# A minibinder interface on bacterial polynucleotide kinase

This site on bacterial polynucleotide kinase poses a problem of mixed chemistry. Leucine, isoleucine and aromatic side chains lie among charged residues and exposed backbone, so a binder must cover nonpolar surface while leaving the polar groups a partner or access to water. The candidate is a 94-residue minibinder. All structures and binding outcomes here are computed predictions, not measurements.

Target sequence: MDGWIGVDLDGTLAHLGGYKGMDFIGSPITVMVNRVKRWLELGIRVKILTARVADDPDGHNKKVIEAYLKQHVGQVLEITCQKDMNMFELWDDRCVQVVKNTGLRVGEERRIHTREAAAR

Starting binder sequence: GVHVELEVDPDDPHRLTPVQYTPGPDIDEEIVDLVIILLRQQRLQDDNIEEKLRDVERRSARFVRRNNEGLRLRLRYDPARRRIIMDLERVPPQ

Structure prediction before any mutation:
């Protein structure tokens, strides 16, 4: 099964300046939109991973996002609020990268190693 | 040119961890990132790695970079170390 990149909407693909309701999405962040377009050109599967569709029983919020994607990315992408086993990369302004199987942020492992060496 | 070695995780089908990265000022780093993403998209296993590397080489060849000079991508797999070895070099145009 092909993997996919999850891309957050507010603050990552679209400018976020303050809450203005679910019918409003900020202007596109050009660097990120162009990056997504390049991925799509290469056949990379991309999903919008957003809290906006977490409680969306009539699909209204999804339709607002789809229109935004059609306008600024040039095609509709899959939209979800859930990960699955095939998400291999996440682009989100509110994320901290941890080192696999350690619980440490990237960089923290070096500091713990230094403390252990000093304690000996 | 650019030289990258990526460790293949036997337990995570999409995880590739860079273990060596030699940058090349003559190569756009964005191309390197895109090739790595194409590799991570694949579900890499011992019985399909060579096939998947050839697929990524073919898909990557479709994208020509900004300065009109050709790029040569070579991907190979070292099974003893479980590493994908990537070399990306600029080739003068004919």
């Amino acid at each position: 099964m092909d993997g996919w990149i999850g891309v957050d909407l507010d603050g990552t693909l679209a400018h976020l300046g303050g809450y203005k309701g679910m019918d409003f999405i900020g202007s596109p962040i050009t660097v990120m939109v162009n990056r997504v377009k390049r991925w799509l050109e290469l056949g990379i599967r991309v999903k919008i991973l957003t809290a906006r569709v977490a409680d969306d029983p009539d699909g209204h919020n999804k339709k607002v996002i789809e229109a935004y994607l059609k306008q600024h990315v040039g095609q509709v992408l899959e939209i979800t609020c859930q990960k699955d086993m095939n998400m291999f990369e996440l682009w989100d302004d509110r994320c901290v990268q941890v080192v696999k199987n350690t619980g440490l942020r990237v960089g923290e492992e070096r500091r713990i190693h230094t403390r252990e060496a000093a304690a000996r | 040119g650019v030289h990258v070695e990526l460790e293949v995780d036997p337990d995570d089908p999409h995880r590739l961890t860079p273990v060596q990265y030699t940058p090349g000022p003559d190569i756009d780093e964005e191309i390197v990132d895109l090739v790595i993403i194409l590799l991570r998209q694949q579900r890499l296993q011992d019985d399909n790695i060579e096939e998947k590397l050839r697929d990524v080489e073919r898909r990557s060849a479709r994208f020509v970079r900004r300065n009109n000079e050709g790029l040569r991508l070579r991907l190979r797999y070292d099974p003893a170390r479980r590493r994908i070895i990537m070399d990306l070099e600029r080739v003068p145009p004919q």

At the outset, the binder's first helix lies across target Arg38, Leu42, Ile44 and Phe88. Its second helix reaches target Leu42, and a loop approaches target Phe88 and Lys100. Each step mutates the best binder so far, called the reference, and is judged against it.

## The second helix

Step 1 introduces Arg66Lys, where the binder's arginine has no persistent contact with the target. Predicted binding stays about level, and the reference is retained. The lysine finds no partner either, so exchanging these positive side chains probably matters little in this setting.

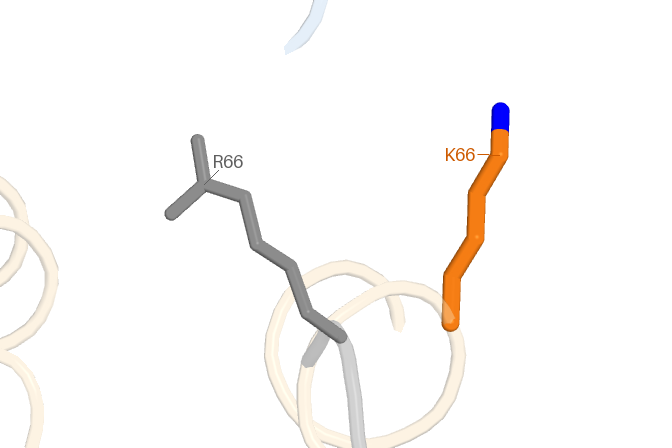
Arg66Lys, with the old binder overlaid on the new pose and no target residue near enough to draw; close-ups show old side chains in gray, new ones in orange and target residues in blue. The close-ups each come from a single predicted structure, whose polar contacts are dashed; the text goes by what most predictions agree on, which may be fewer bonds.

Step 2 combines Phe63Tyr and Asn67His. The phenylalanine rests against target Leu42, while the asparagine has no lasting partner. The prediction is improved binding, and this variant becomes the reference. Tyr63 keeps the contact and extends to target Glu41, which His67 both touches and hydrogen-bonds. Rings bearing polar groups plausibly suit this border between a leucine and a carboxylate, although the step does not separate their contributions.

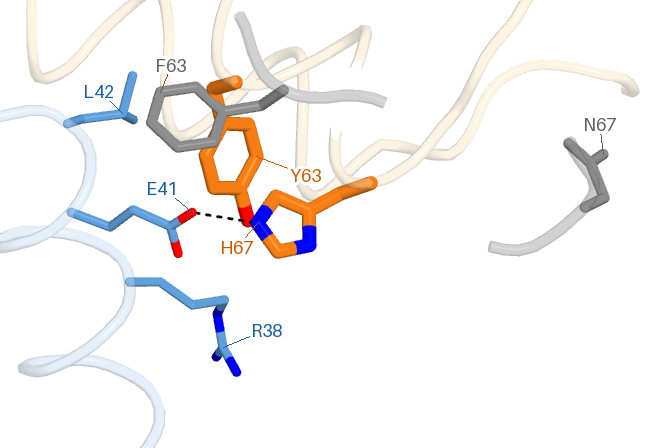
Phe63Tyr and Asn67His beside target Arg38, Glu41 and Leu42.

## The first helix and its neighbors

Step 3 makes His14Leu, Arg15Gly and Arg40Ala. Binder His14 and Arg40 both touch target Phe88, Arg40 forms a salt bridge with target Glu89, and Arg15 lies against the like-charged target Lys100. Together, the mutations appear to disfavor binding in the model and are dropped. No reliable pose emerges. Stripping cover from target Phe88 and removing the salt bridge may outweigh any relief of charge repulsion.

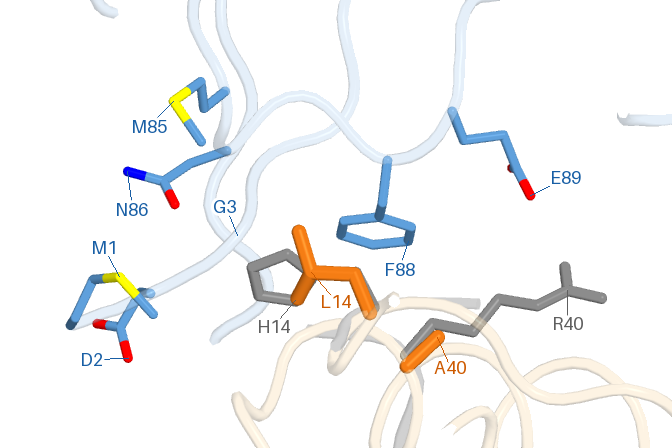
His14Leu and Arg40Ala near target Asn86, Phe88 and Glu89.

Step 4 tests Leu34Phe alone, replacing a leucine that contacts target Leu42. The target is expected to be bound less well, so the reference stands. The variant cannot be placed with confidence, leaving its contacts unknown. A broad, rigid ring may fit poorly here even though it preserves nonpolar character.

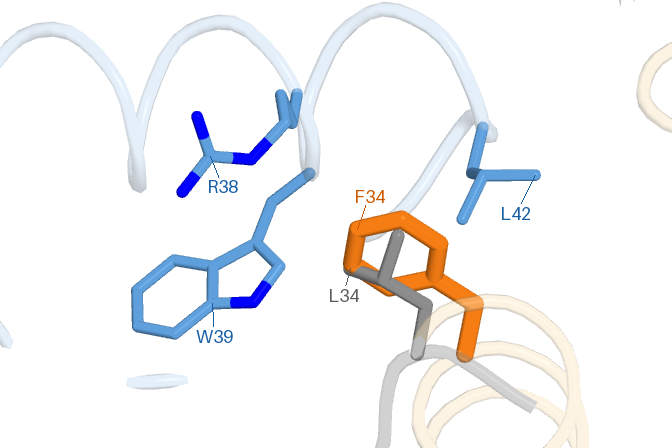
Leu34Phe beside target Arg38, Trp39 and Leu42.

Step 5 brings together Leu38Glu, Arg40Lys, Tyr63Asn and Arg66Glu. Binder Leu38 grazes target Leu42 and Ile44, Arg40 engages target Phe88 and Glu89, and Tyr63 covers target Glu41 and Leu42. In this reference, binder Arg66 also forms a salt bridge with target Glu41. The variant is predicted to bind less strongly and is discarded. Its pose is uncertain, but one new carboxylate would face nonpolar surface and the other a like charge. No single mutation can be blamed.

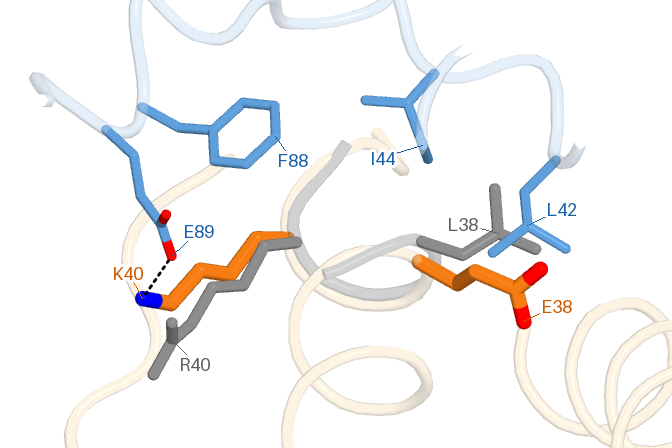
Arg40Lys and Leu38Glu near target Leu42, Ile44, Phe88 and Glu89.

Step 6 makes Leu38Val, shortening the side chain that brushes target Leu42 and Ile44. Computed binding holds roughly steady, and the leucine stays. Valine sits against both target residues, and binder Arg59 gains contact with target Leu42. However, binder Gln41 loses its contact with target Asp2 and its hydrogen bond to the target Arg45 backbone, while binder Arg43 loses a hydrogen bond to target Asn86. These shifts may cancel.

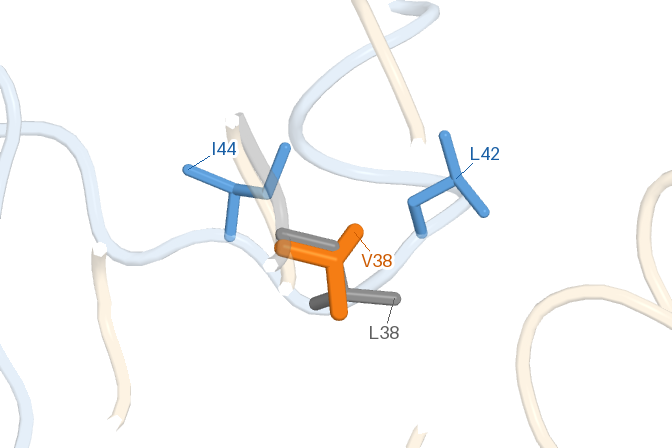
Leu38Val beside target Leu42 and Ile44.

Step 7 applies Arg15Ile, Leu34Tyr, Leu38Phe and Arg40Asn. The original residues meet, respectively, target Lys100, Leu42, the edge of Leu42 and Ile44, and Phe88 and Glu89. The prediction is much weaker binding, and the set is rejected. There is no dependable pose to inspect. Aromatic rings on neighboring helical turns could crowd target Leu42, compounding the shortening of binder residue 40.

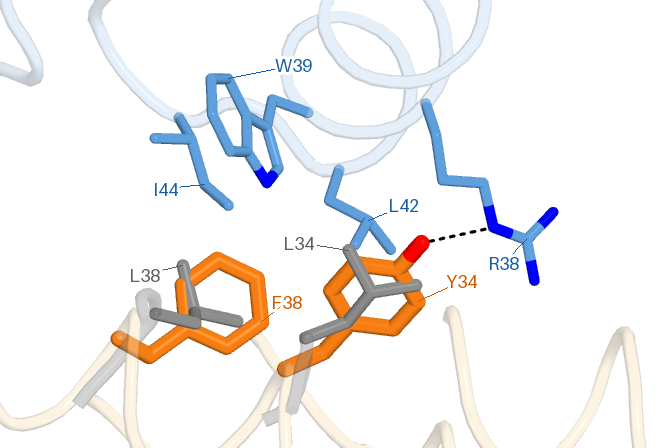
Leu34Tyr and Leu38Phe near target Arg38, Trp39, Leu42 and Ile44.

## Contacts with the target backbone

Step 8 pairs Gln41Leu with Arg59Val. Binder Gln41 nestles among target Asp2, Gly3, Ile44 and Phe88, makes a main-chain hydrogen bond with Gly3, and bonds to the backbone of target Arg45. Binder Arg59 hydrogen-bonds to the backbone of target Leu42 and Gly43. The pair appears to weaken modelled binding and is not kept. The bound arrangement is unresolved. Both replacements are branched and cannot make side-chain hydrogen bonds, so shape or lost polarity could be responsible.

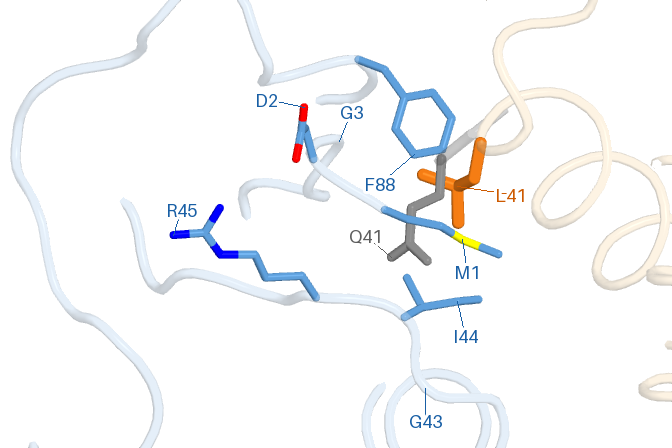
Gln41Leu among target Asp2, Gly3, Ile44, Arg45 and Phe88.

Step 9 introduces His14Asn, Thr17Arg and Gln41Met. The histidine touches target Phe88, the threonine has no stable contact, and the glutamine holds the position just described. The target should be bound about as well as before, by prediction, and the reference is unchanged. Asn14 still meets target Phe88, and Arg17 remains unengaged. Met41 keeps the main-chain bond to target Gly3 and adds contact with target Gly43 and Arg45. That packing may offset the lost hydrogen bonds from binder residue 41 to target Arg45 and from binder Arg59 to target Gly43.

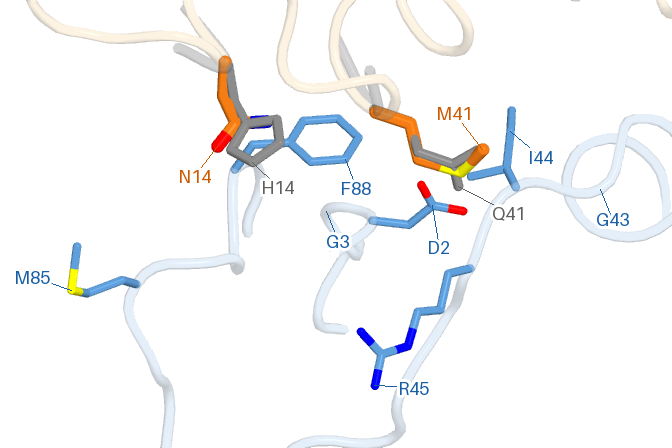
Gln41Met and His14Asn near target Gly3, Ile44, Arg45 and Phe88.

## Around target Leu42 and Phe88

Step 10 makes Leu34Met, at the leucine that contacts target Leu42. The variant is predicted to bind more strongly and becomes the reference. Methionine retains that contact and also reaches target Arg38 and Trp39. Its slender, flexible chain probably follows the surface of the target helix in a way that neither leucine nor an aromatic ring can.

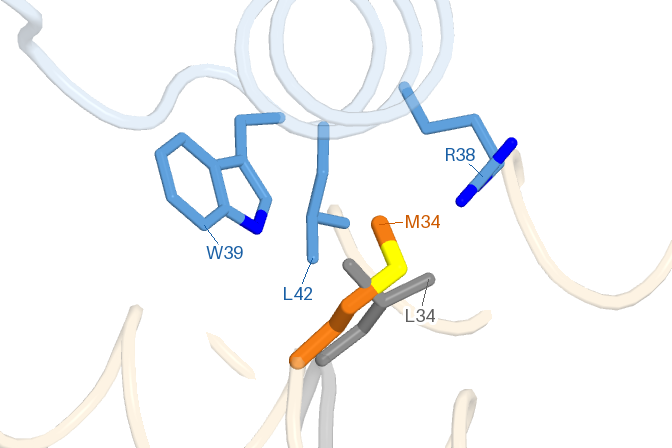
Leu34Met beside target Arg38, Trp39 and Leu42.

Step 11 tests His14Phe. In the current reference, the histidine touches target Phe88 and hydrogen-bonds to target Asn86. Predicted binding falls, and the histidine is retained. Phenylalanine contacts target Gly3, Asn86 and Phe88 but cannot form the hydrogen bond. In this background, the wider nonpolar contact apparently does not repay that loss.

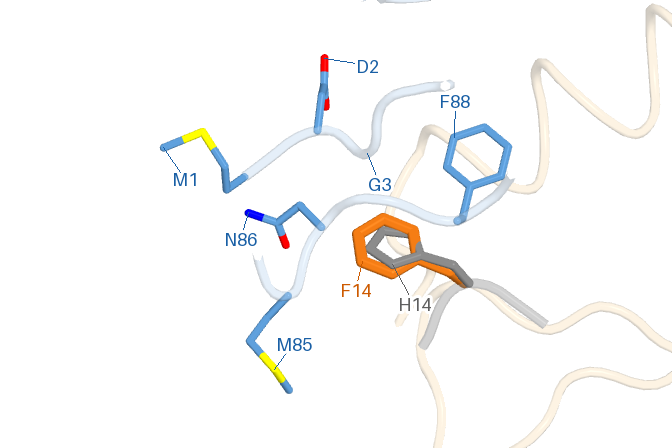
His14Phe near target Gly3, Asn86 and Phe88.

Step 12 combines Glu30Gly, Arg40Gln, Arg59Tyr and Ser60Lys. Binder Glu30 forms a salt bridge with target Arg38. Binder Arg40 touches target Phe88, hydrogen-bonds to its backbone and pairs with target Glu89. Binder Arg59 and Ser60 only skim target Leu42, with Arg59 also near target Gly43. The computed result is far weaker binding, so none is adopted. No trustworthy pose is obtained. Both salt bridges are forfeited, and glycine may also destabilize the binder's first helix.

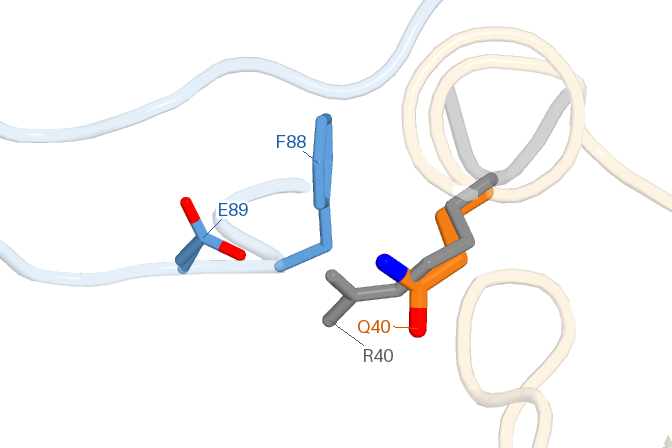
Arg40Gln beside target Phe88 and Glu89.

Step 13 makes Ile31Leu, at a first-helix position with no sustained target contact. On its own, it appears to favor binding in the model, and it enters the reference. Leu31 likewise stays clear of the target. Binder Leu38 settles against target Ile44, while binder Met34 loses contact with target Leu42. These contacts do not clearly explain the gain, which might reflect leucine's greater helix propensity or altered packing within the binder.

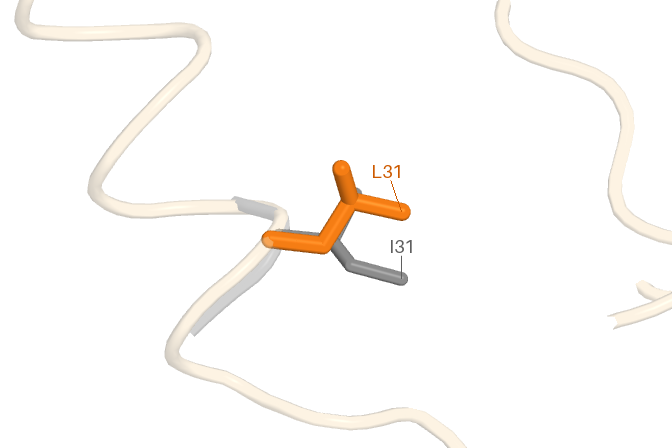
Ile31Leu, with no target residue near enough to draw.

Step 14 applies Glu30Ser, Leu38Phe and Arg40Lys. The glutamate pairs with target Arg38, the leucine covers target Leu42 and Ile44, and the arginine engages target Phe88 and Glu89. The target is expected to be bound much less well, and the reference stands. The model gives no firm placement. As in step 12, binder residue 30 loses its charge, and as in step 7, a ring occupies position 38. Either could contribute, but neither is isolated.

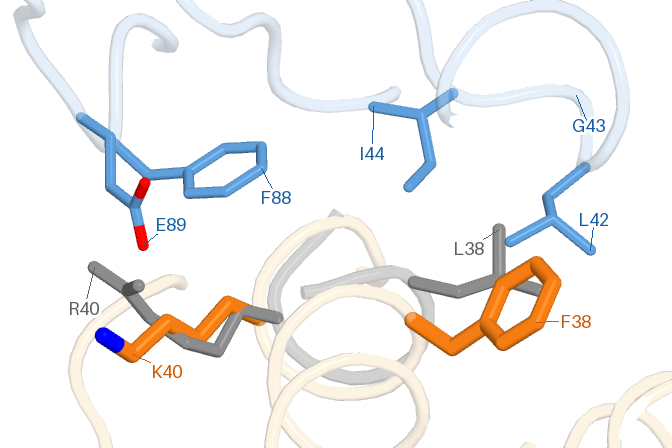
Arg40Lys and Leu38Phe near target Leu42, Ile44, Phe88 and Glu89.

## The loops and the ends of the interface

Step 15 introduces His14Phe, Arg15His, Gln20Arg and Arg58Ala. Binder His14 engages target Asn86 and Phe88, Arg15 lies against target Lys100, and Gln20 and Arg58 have no consistent target partner. The variant is predicted to bind more strongly and becomes the reference. Phe14 contacts target Gly3, Asn86 and Phe88, His15 only grazes target Lys100, and the other new residues remain unengaged. Because His14Phe alone was unfavorable in step 11, the gain probably depends on the accompanying mutations or the intervening Ile31Leu. Reduced repulsion from target Lys100 is one candidate.

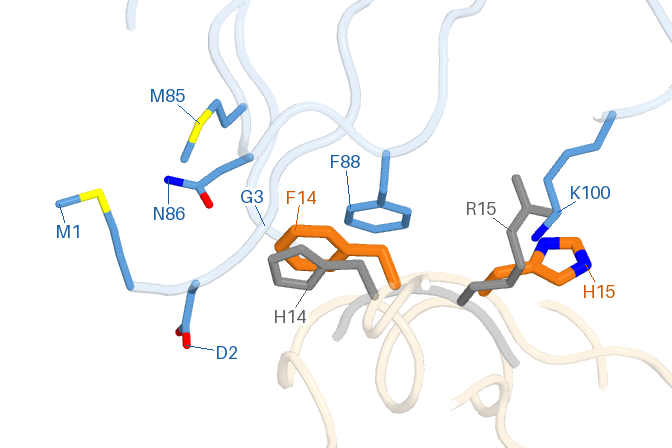
His14Phe and Arg15His near target Gly3, Asn86, Phe88 and Lys100.

Step 16 makes Asp9Val, Arg40Lys and Arg43Lys. Binder Asp9 forms a salt bridge with target Lys100, Arg40 engages target Phe88 and Glu89, and Arg43 lightly touches target Met1 and Asn86. Predicted binding rises, and all three are carried forward.

Val9 has no lasting contact, and Lys40 keeps only its packing against target Phe88. Lys43, however, lies against target Asp2 and Asn86 and hydrogen-bonds to Asn86 and the target Met1 backbone. Binder Arg59 regains its bond to target Gly43, while binder Gln41 loses packing with target Gly3. The new hydrogen bonds may outweigh the lost salt bridges, though credit cannot be divided. Lysine at position 40, also present in steps 5 and 14, is evidently tolerated here.

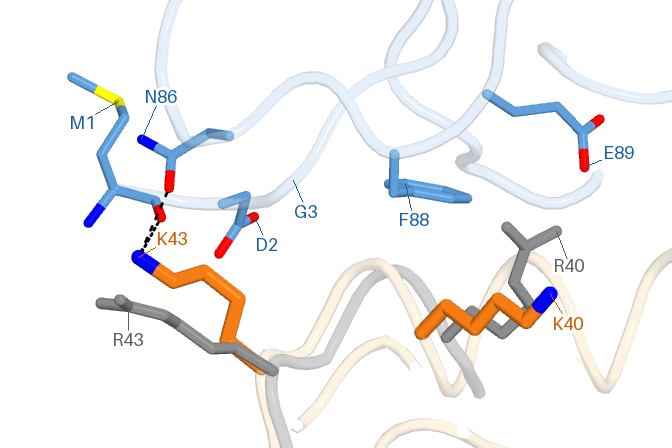
Arg43Lys and Arg40Lys near target Met1, Asp2, Asn86, Phe88 and Glu89.

Step 17 makes the reversion Tyr63Phe, removing the hydroxyl from a ring that touches target Glu41 and Leu42. The prediction is weakened binding, so tyrosine stays. Phenylalanine keeps both contacts, but binder Lys43 loses contact with target Asp2, and binder Arg59 loses its bond to the target Gly43 backbone. The hydroxyl has no identified hydrogen bond to the target, so its benefit may be indirect.

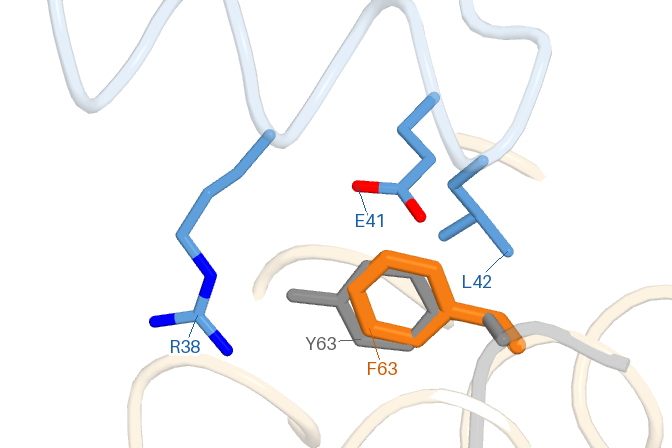
Tyr63Phe beside target Arg38, Glu41 and Leu42.

Step 18 tests Lys40Gln, replacing the lysine that rests against target Phe88. Taken alone, it appears to disfavor binding in the model and is not kept. Glutamine still touches the ring, and binder Gln41 regains packing with target Gly3, but binder Lys43 again loses target Asp2. A positive charge may help near target Phe88 and Glu89 even without a persistent salt bridge.

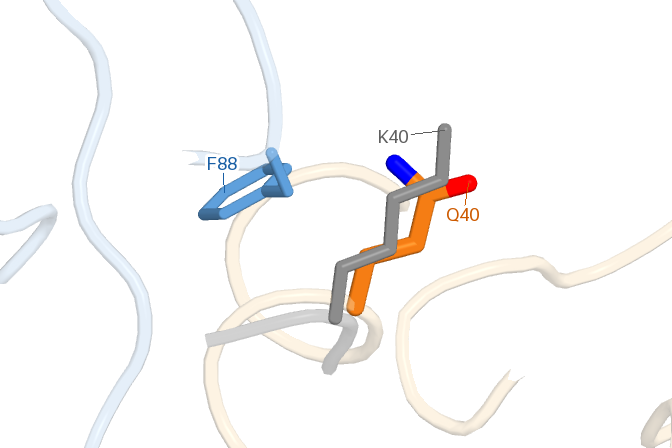
Lys40Gln beside target Phe88.

## The assembled interface

The best design overall is the one from step 16. It has a confidently modelled interface and is predicted to bind far better than the starting binder. It carries Asp9Val, His14Phe, Arg15His, Gln20Arg, Ile31Leu, Leu34Met, Arg40Lys, Arg43Lys, Arg58Ala, Phe63Tyr and Asn67His.

Final binder sequence: GVHVELEVVPDDPFHLTPVRYTPGPDIDEELVDMVIILLKQQKLQDDNIEEKLRDVEARSARYVRRHNEGLRLRLRYDPARRRIIMDLERVPPQ

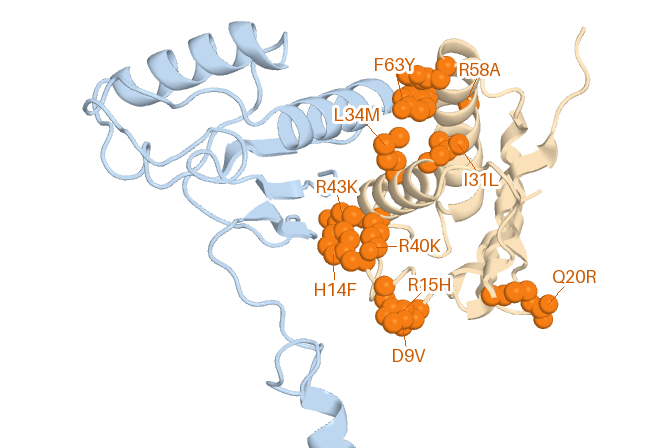
The final complex, with the target in pale blue, the binder in pale orange and side chains that differ from the start as orange spheres.

The predictions favor an aliphatic core on the binder's first helix. Flexible Met34 spans target Arg38, Trp39 and Leu42, and leucine or valine at position 38 covers target Leu42 and Ile44. Binder Ile37, never mutated, meets target Ile5, Ile44 and Phe88. Leucine is preferred to isoleucine at binder position 31, away from the target.

Around this core, they favor a long, unbranched residue such as binder Gln41 along the target backbone, a positive residue at position 40 beside target Phe88, and Lys43 reaching target Met1 and Asn86. On the second helix, binder Tyr63, Arg66 and His67 surround target Glu41, and Arg59 bonds to the target Gly43 backbone. Binder Glu30 and Asp12 pair with target Arg38 and Lys100, respectively, while the value of binder Phe14 depends on context.

The predictions argue against an aromatic ring at binder position 34 and against a neutral residue at position 40. On weaker evidence, drawn only from combined mutations, they also discourage a ring or an acid at position 38, loss of the acid at position 30, and an acid at position 66 facing target Glu41.